Scientist: A phenylalanine, one of an adjacent pair, sits among the leucines and glutamates of a largely helical site. The target is a MarR family protein from Actinomyces massiliensis, possibly one domain of it: MTTAQFTAMAALANGERTQAEVAVAIAVDPRNIGATVKQLVAVGWVQTRRHPEDARARLLSLTPEGQAWWSALQPTLRTERERFFQALTPKELSTLEDLLGRLESFHAGGSTNARDVEELDI

The starting design is a 71-residue minibinder: MVEALIEEFRRVAALPVDDPEARRRFREYLAGYEQRRAFVKALYPAGSIEQRVLFQLLRVQAAYIESLLAQ

The predicted pose of the binder on its target:
Amino acid sequence: MTTAQFTAMAALANGERTQAEVAVAIAVDPRNIGATVKQLVAVGWVQTRRHPEDARARLLSLTPEGQAWWSALQPTLRTERERFFQALTPKELSTLEDLLGRLESFHAGGSTNARDVEELDI
Amino acid sequence: MVEALIEEFRRVAALPVDDPEARRRFREYLAGYEQRRAFVKALYPAGSIEQRVLFQLLRVQAAYIESLLAQ
């Protein structure tokens, strides 16, 4: 499964979205999302339907099979998330955040203002 | 999963700065920044320290590749 496929499944995990909304959520050009959607439909994890108020728009949702697959993946994802950071104690991870913040601030005086470094969505 | 992001950076960052093909790869890497950010956002819970640290790491990696293009 590609990162684009994974991120698209994650975007749909909480409900139906337009294909355009999914493209924005996964940061791909809308012209390029078609292949990802086609692959997910072909494996039976995503379904499409016409938007009831805009015939040019497509709505995407997880199939029952896609939802089951996504739900079954979650224990594995928890393990993978923990494994990546397992070499660090919580205190060391907090220190790493501070150190990266200092590097970021040092370089922000250059030209990194265009990146989305705004507040995290919660 | 996150290991793949680290390995991608390592491969690109190791390319010779003077090589035109390497410089194309640097630009391609930078063009993928928002996709890597979206992947981290999907992988880790919102508000988690792990997510914040990975966002910071992605920004530092991008700044480093930009510095290679500036040479």
């Amino acid at each position: 499964m590609t990162t684009a496929q994974f991120t698209a499944m994650a975007a749909l995990a909480n409900g139906e979205r337009t294909q355009a909304e999914v493209a924005v959520a996964i940061a791909v050009d809308p012209r390029n999302i078609g292949a990802t959607v086609k692959q997910l439909v072909a494996v039976g994890w995503v379904q499409t339907r016409r938007h009831p108020e805009d015939a040019r728009a497509r709505l995407l949702s997880l199939t029952p099979e896609g939802q089951a697959w996504w739900s079954a993946l979650q224990p594995t994802l928890r393990t993978e998330r923990e494994r990546f950071f397992q070499a660090l104690t919580p205190k060391e991870l907090s220190t790493l955040e501070d150190l990266l913040g200092r590097l970021e601030s040092f370089h922000a005086g250059g030209s990194t203002n265009a990146r989305d470094v705004e507040e995290l969505d919660i | 999963m996150v290991e793949a992001l680290i390995e991608e950076f390592r491969r690109v960052a190791a390319l010779p700065v003077d090589d035109p093909e390497a410089r194309r790869r640097f630009r391609e890497y930078l063009a993928g920044y928002e996709q890597r950010r979206a992947f981290v956002k999907a992988l880790y819970p919102a508000g988690s320290i792990e997510q914040r640290v990975l966002f910071q790491l992605l920004r530092v990696q991008a700044a480093y590749i930009e510095s290679l293009l500036a040479q």

Colleague: Every structure and binding effect we discuss is computed, not measured. Each candidate is compared with the running best, initially that starting design.

Scientist: Is the binder mutation Gln56Val predicted to be beneficial, detrimental or neutral?

Colleague: Neutral, so we keep glutamine. In helix 3, it touches the target's Glu97 and Leu100 and hydrogen-bonds to the Glu97 backbone. Valine retains only Leu100, suggesting that bond is dispensable.

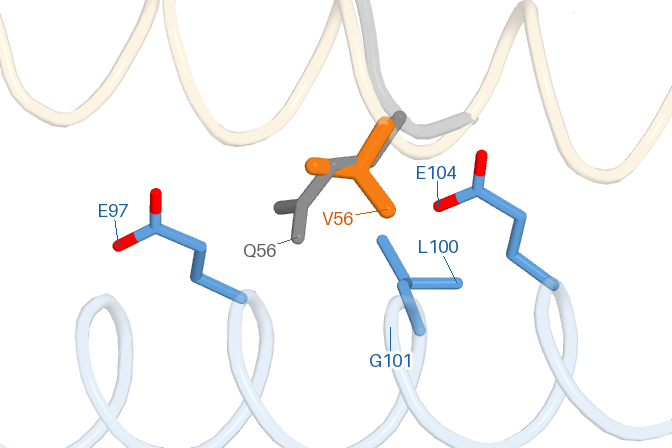
Gln56Val near Glu97, Leu100 and Glu104, with the old side chain gray, the new one orange and target residues blue. Throughout, dashed lines are the polar contacts of just the one model drawn; the discussion ignores those that don't recur across predictions.

Scientist: Is predicted binding diminished by Val2Arg?

Colleague: Yes, so valine stays. It rests on the target's Phe84 from helix 1, whereas arginine finds no stable partner. The binder's Met1 also leaves Phe6 and Leu77 for Phe84. That aromatic surface probably prefers a compact hydrophobic neighbor.

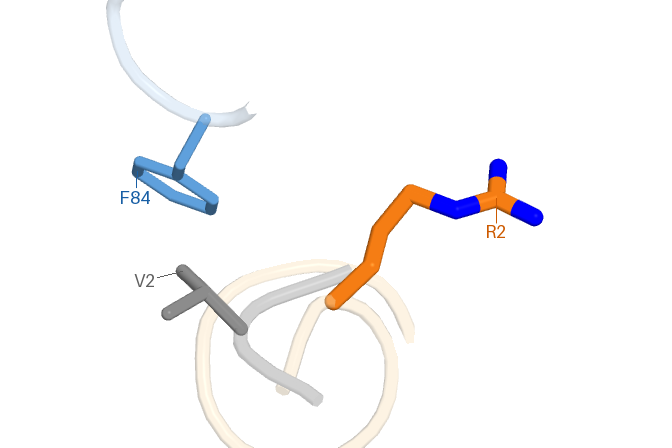
Val2Arg beside the target's Phe84.

Scientist: Does Leu57His make a better binder in the predictions?

Colleague: No, it's no different, and we leave it. Both side chains meet the target's Leu100 from helix 3, so this contact apparently tolerates some polarity.

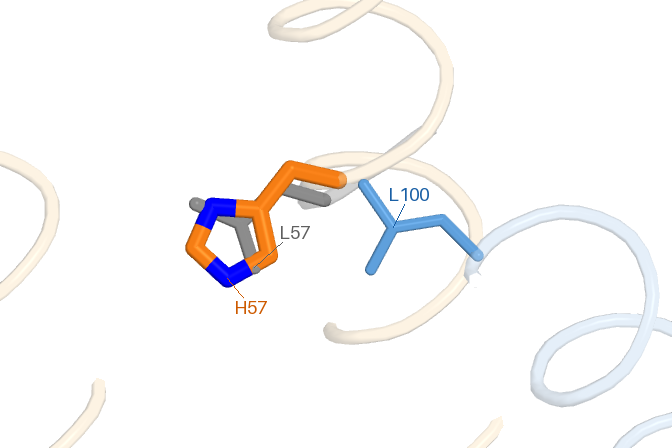
Leu57His beside the target's Leu100.

Scientist: How would you characterize the modelled outcome of Leu43Tyr?

Colleague: Essentially unchanged binding, so leucine remains. Tyrosine preserves this helix 2 residue's backbone hydrogen bond to the target's Arg81 and adds packing against Phe6, Leu77 and Arg81. The binder's Met1 loses Leu77, however, which may offset the gain.

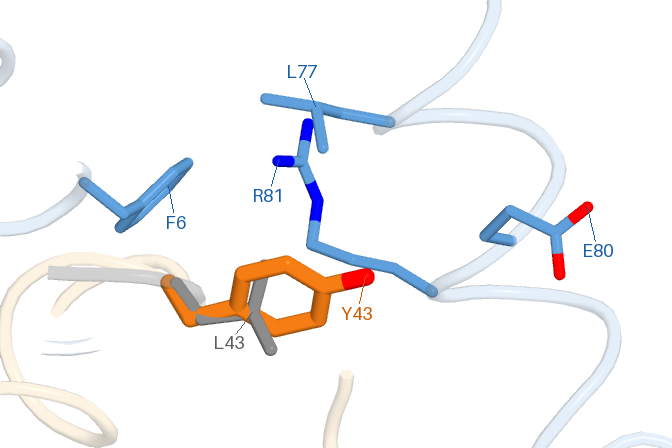
Leu43Tyr with the target's Phe6, Leu77 and Arg81.

Scientist: Which predicted label fits Phe39Ile?

Colleague: Neutral, and it isn't adopted. The helix 2 phenylalanine touches the target's Thr3 and Phe6, while isoleucine reaches only Thr3. The contact between the two rings seems optional.

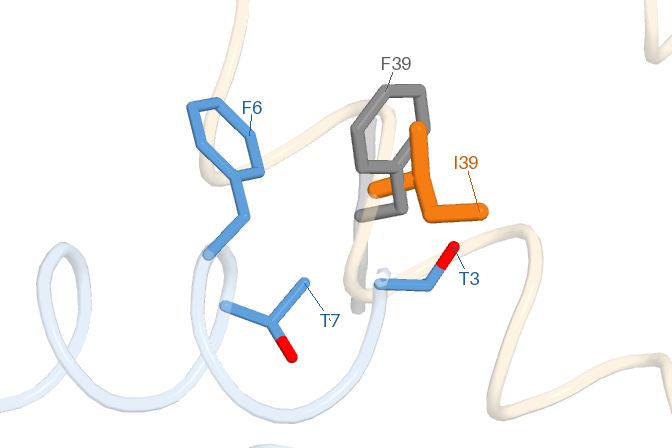
Phe39Ile with the target's Thr3, Phe6 and Thr7.

Scientist: Is binding expected to diminish with Val53Trp?

Colleague: Yes, severely, so we retain valine. It nestles from helix 3 among the target's Phe85, Leu93, Leu96 and Glu97. Tryptophan keeps those and adds Leu100, but the binder's Ile49 loses Ser94 and its Glu50 loses Leu93. The large ring probably overfills the space and displaces its neighbors.

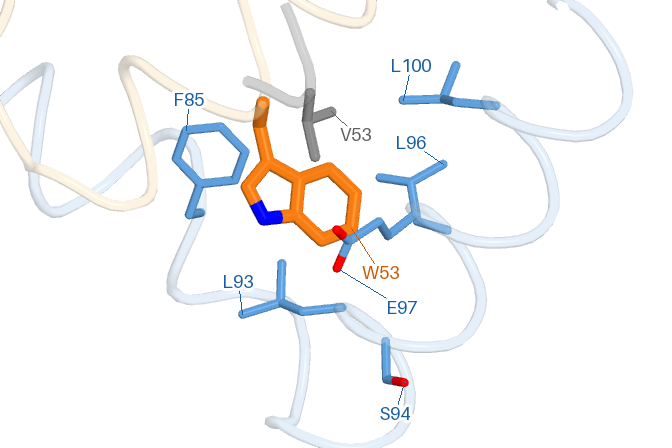
Val53Trp among the target's Phe85, Leu93, Leu96, Glu97 and Leu100.

Scientist: Would Ala38Val be predicted to make a better binder?

Colleague: No, about the same, so alanine stays. It touches the target's Ile26 from helix 2. Valine also reaches Thr7, but the binder's Ala42 lets go of that residue, so packing seems merely redistributed.

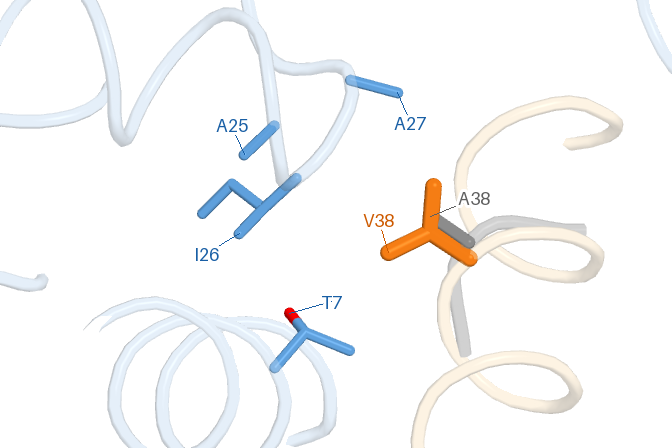
Ala38Val near the target's Thr7 and Ile26.

Scientist: Characterize the computed outcome of Val60Lys.

Colleague: Binding is about unchanged, and the running best stands. Valine in helix 3 contacts the target's Leu103, while lysine has no persistent partner. That hydrophobic contact apparently contributes little.

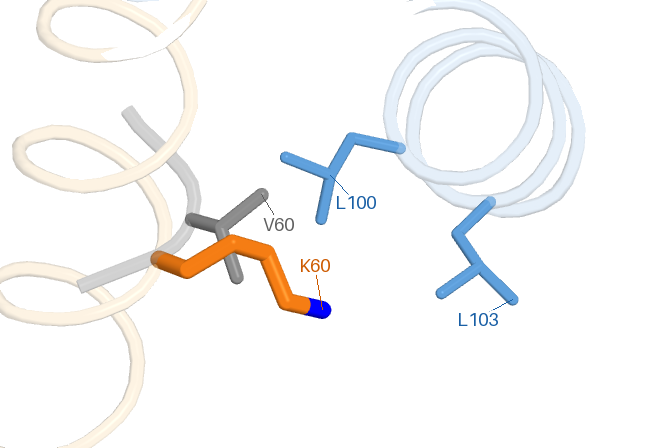
Val60Lys near the target's Leu100 and Leu103.

Scientist: And the predicted label for Glu66Arg?

Colleague: Beneficial, and it becomes the running best. Glutamate, late in helix 3, only grazes the target's Ser111 and Thr112, and arginine has no stable contact in this model. Meanwhile, the binder's Gln56 switches its hydrogen bond from the Glu97 backbone to Glu104 and gains Gly101. Positive charge may suit the target's acidic tail, though direct contacts don't explain the improvement.

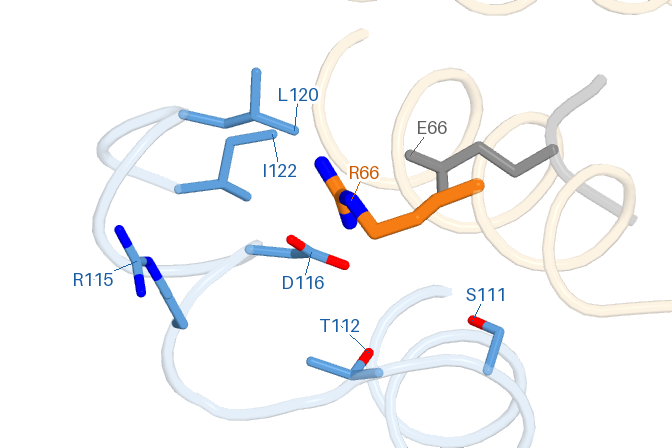
Glu66Arg near the target's Ser111, Thr112, Arg115 and Asp116.

Scientist: With Arg66 in place, does Gln56Arg diminish predicted binding?

Colleague: No, it holds level, and glutamine stays. Arginine keeps the target's Leu100 and Gly101, adds Glu97 and replaces the Glu104 hydrogen bond with a salt bridge. The binder's Val60 and Tyr64 lose Leu100 and His107, respectively, perhaps cancelling any benefit.

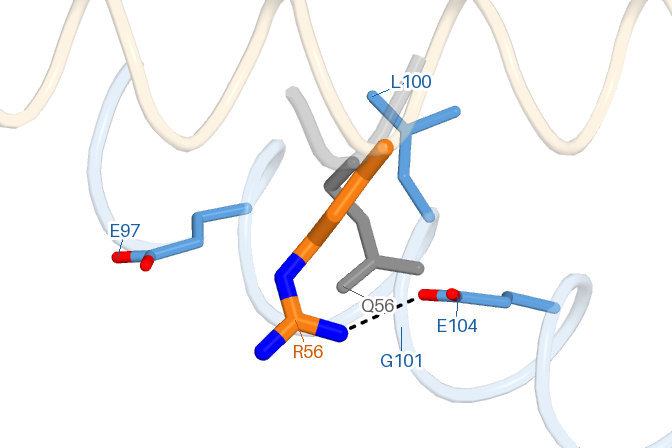
Gln56Arg with the target's Glu97, Leu100, Gly101 and Glu104.

Scientist: Does Glu50Asp give a better binder, by prediction?

Colleague: No, a similar one, which we set aside. Glutamate in helix 3 lies against the target's Phe85 and Leu93. The shorter aspartate keeps only Phe85, so reaching Leu93 from here seems unnecessary.

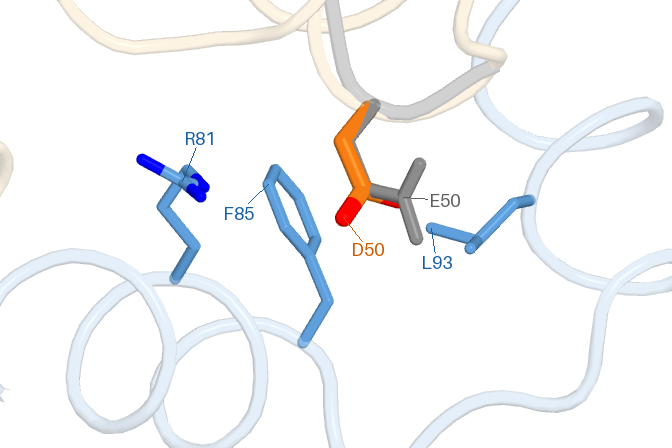
Glu50Asp near the target's Phe85 and Leu93.

Scientist: What is the modelled outcome of Leu57Glu?

Colleague: Little change in binding, so leucine remains. Its packing against the target's Leu100 dwindles to a glancing touch with glutamate. As with histidine, the position appears forgiving.

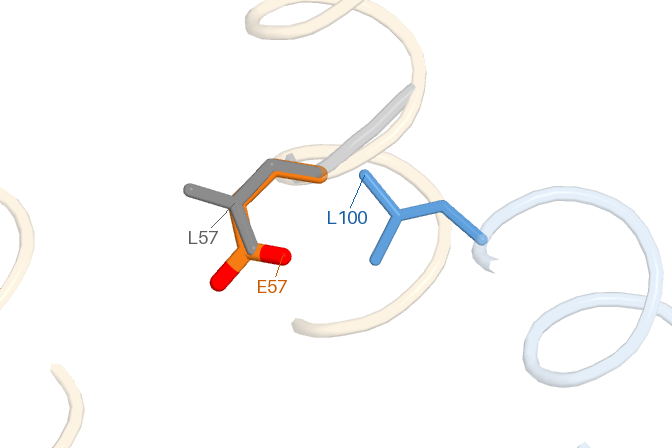
Leu57Glu beside the target's Leu100.

Scientist: How do the predictions label Tyr33Trp?

Colleague: Neutral, and it isn't carried forward. In the running best, this helix 2 tyrosine has no lasting target contact, and the larger tryptophan finds none either.

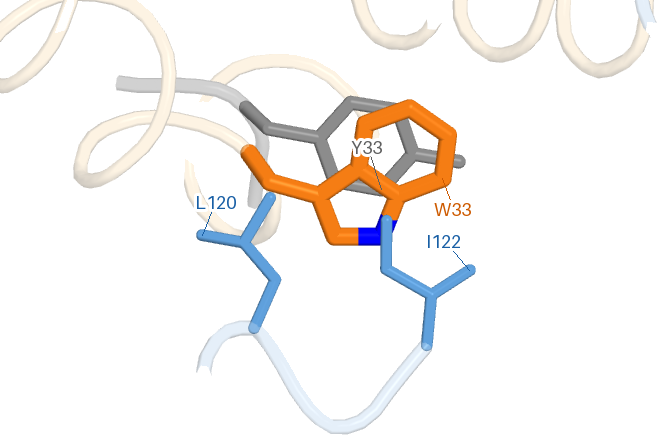
Tyr33Trp with the target's Leu120 and Ile122.

Scientist: Is computed binding diminished in the Gln56Tyr candidate?

Colleague: Yes, so we keep glutamine. Tyrosine lies against the target's Glu97, Leu100, Gly101 and Glu104 but forfeits the Glu104 hydrogen bond. Valine was tolerated earlier without a hydrogen bond, and arginine despite the same losses at the binder's Val60 and Tyr64 seen here. I therefore suspect the rigid, bulky ring fits poorly.

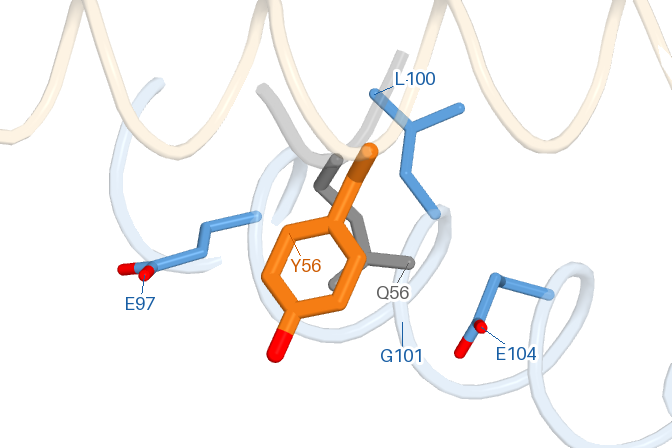
Gln56Tyr with the target's Glu97, Leu100, Gly101 and Glu104.

Scientist: Is Val60Ala expected to make a better binder?

Colleague: Yes, and it becomes the running best. Valine by now touches the target's Leu100, Leu103 and Glu104, while alanine keeps only Glu104. The binder's Ala63 gains Glu104, and its Gln56 regains Glu97. Alanine favors helices, and its small size may let helix 3 settle more snugly, which the longer lysine presumably could not.

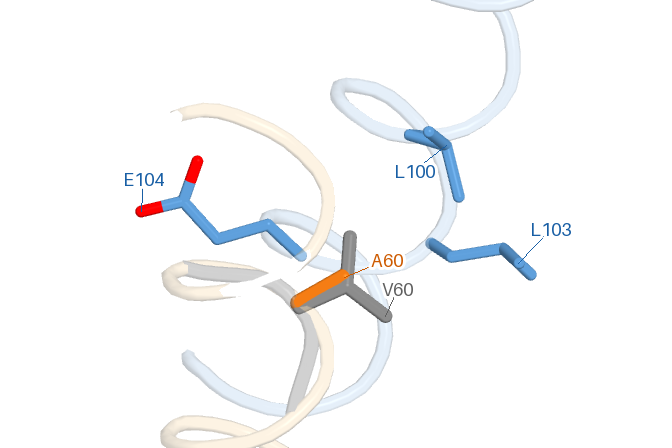
Val60Ala with the target's Leu100, Leu103 and Glu104.

Scientist: How would you describe the predicted outcome of Leu69Arg?

Colleague: Essentially unchanged binding, so leucine stays. At this end of helix 3, neither side chain holds a target contact, and the added charge finds no partner.

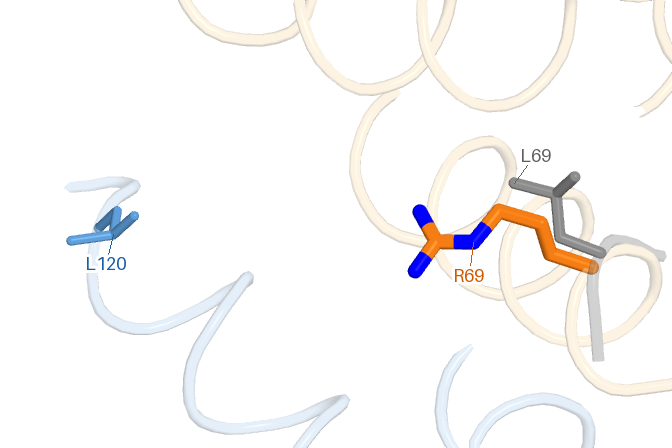
Leu69Arg with the target's Leu120.

Scientist: Which design is best overall?

Colleague: Val60Ala+Glu66Arg, predicted to bind far better than the start, with a confidently modelled interface. In this model, its Arg66 does reach the target's tail, touching Val117 and forming a salt bridge with Asp121. The sequence is: MVEALIEEFRRVAALPVDDPEARRRFREYLAGYEQRRAFVKALYPAGSIEQRVLFQLLRAQAAYIRSLLAQ

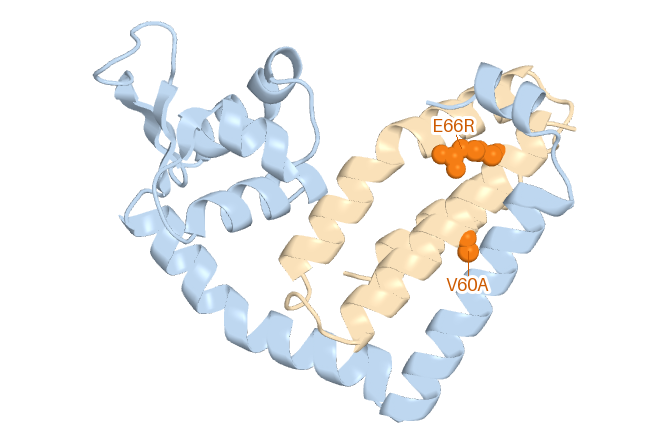
The final complex, with the target pale blue, the binder pale orange and the mutated side chains as orange spheres.

Scientist: So what does this target want from a binder?

Colleague: The predictions favor compact hydrophobic side chains at binder position 2, against Phe84, and at 53, among Leu93, Leu96 and Glu97. They favor alanine at 60 and arginine at 66, near the acidic tail. At 56, facing Leu100 and Glu104, glutamine, valine and arginine are all tolerated.

The modelled interface also rests on the binder's Tyr44 and Leu54 against Phe85, and on salt bridges from its Arg52 to Glu97 and Arg59 to Glu104, though no candidate tests these. Positions 38, 39, 43, 50 and 57 accept the substitutions tried without gain.

The predictions argue against arginine at 2, tryptophan at 53 and tyrosine at 56. Along helix 3, they seem to reward a close fit more than extra contacts from bigger side chains.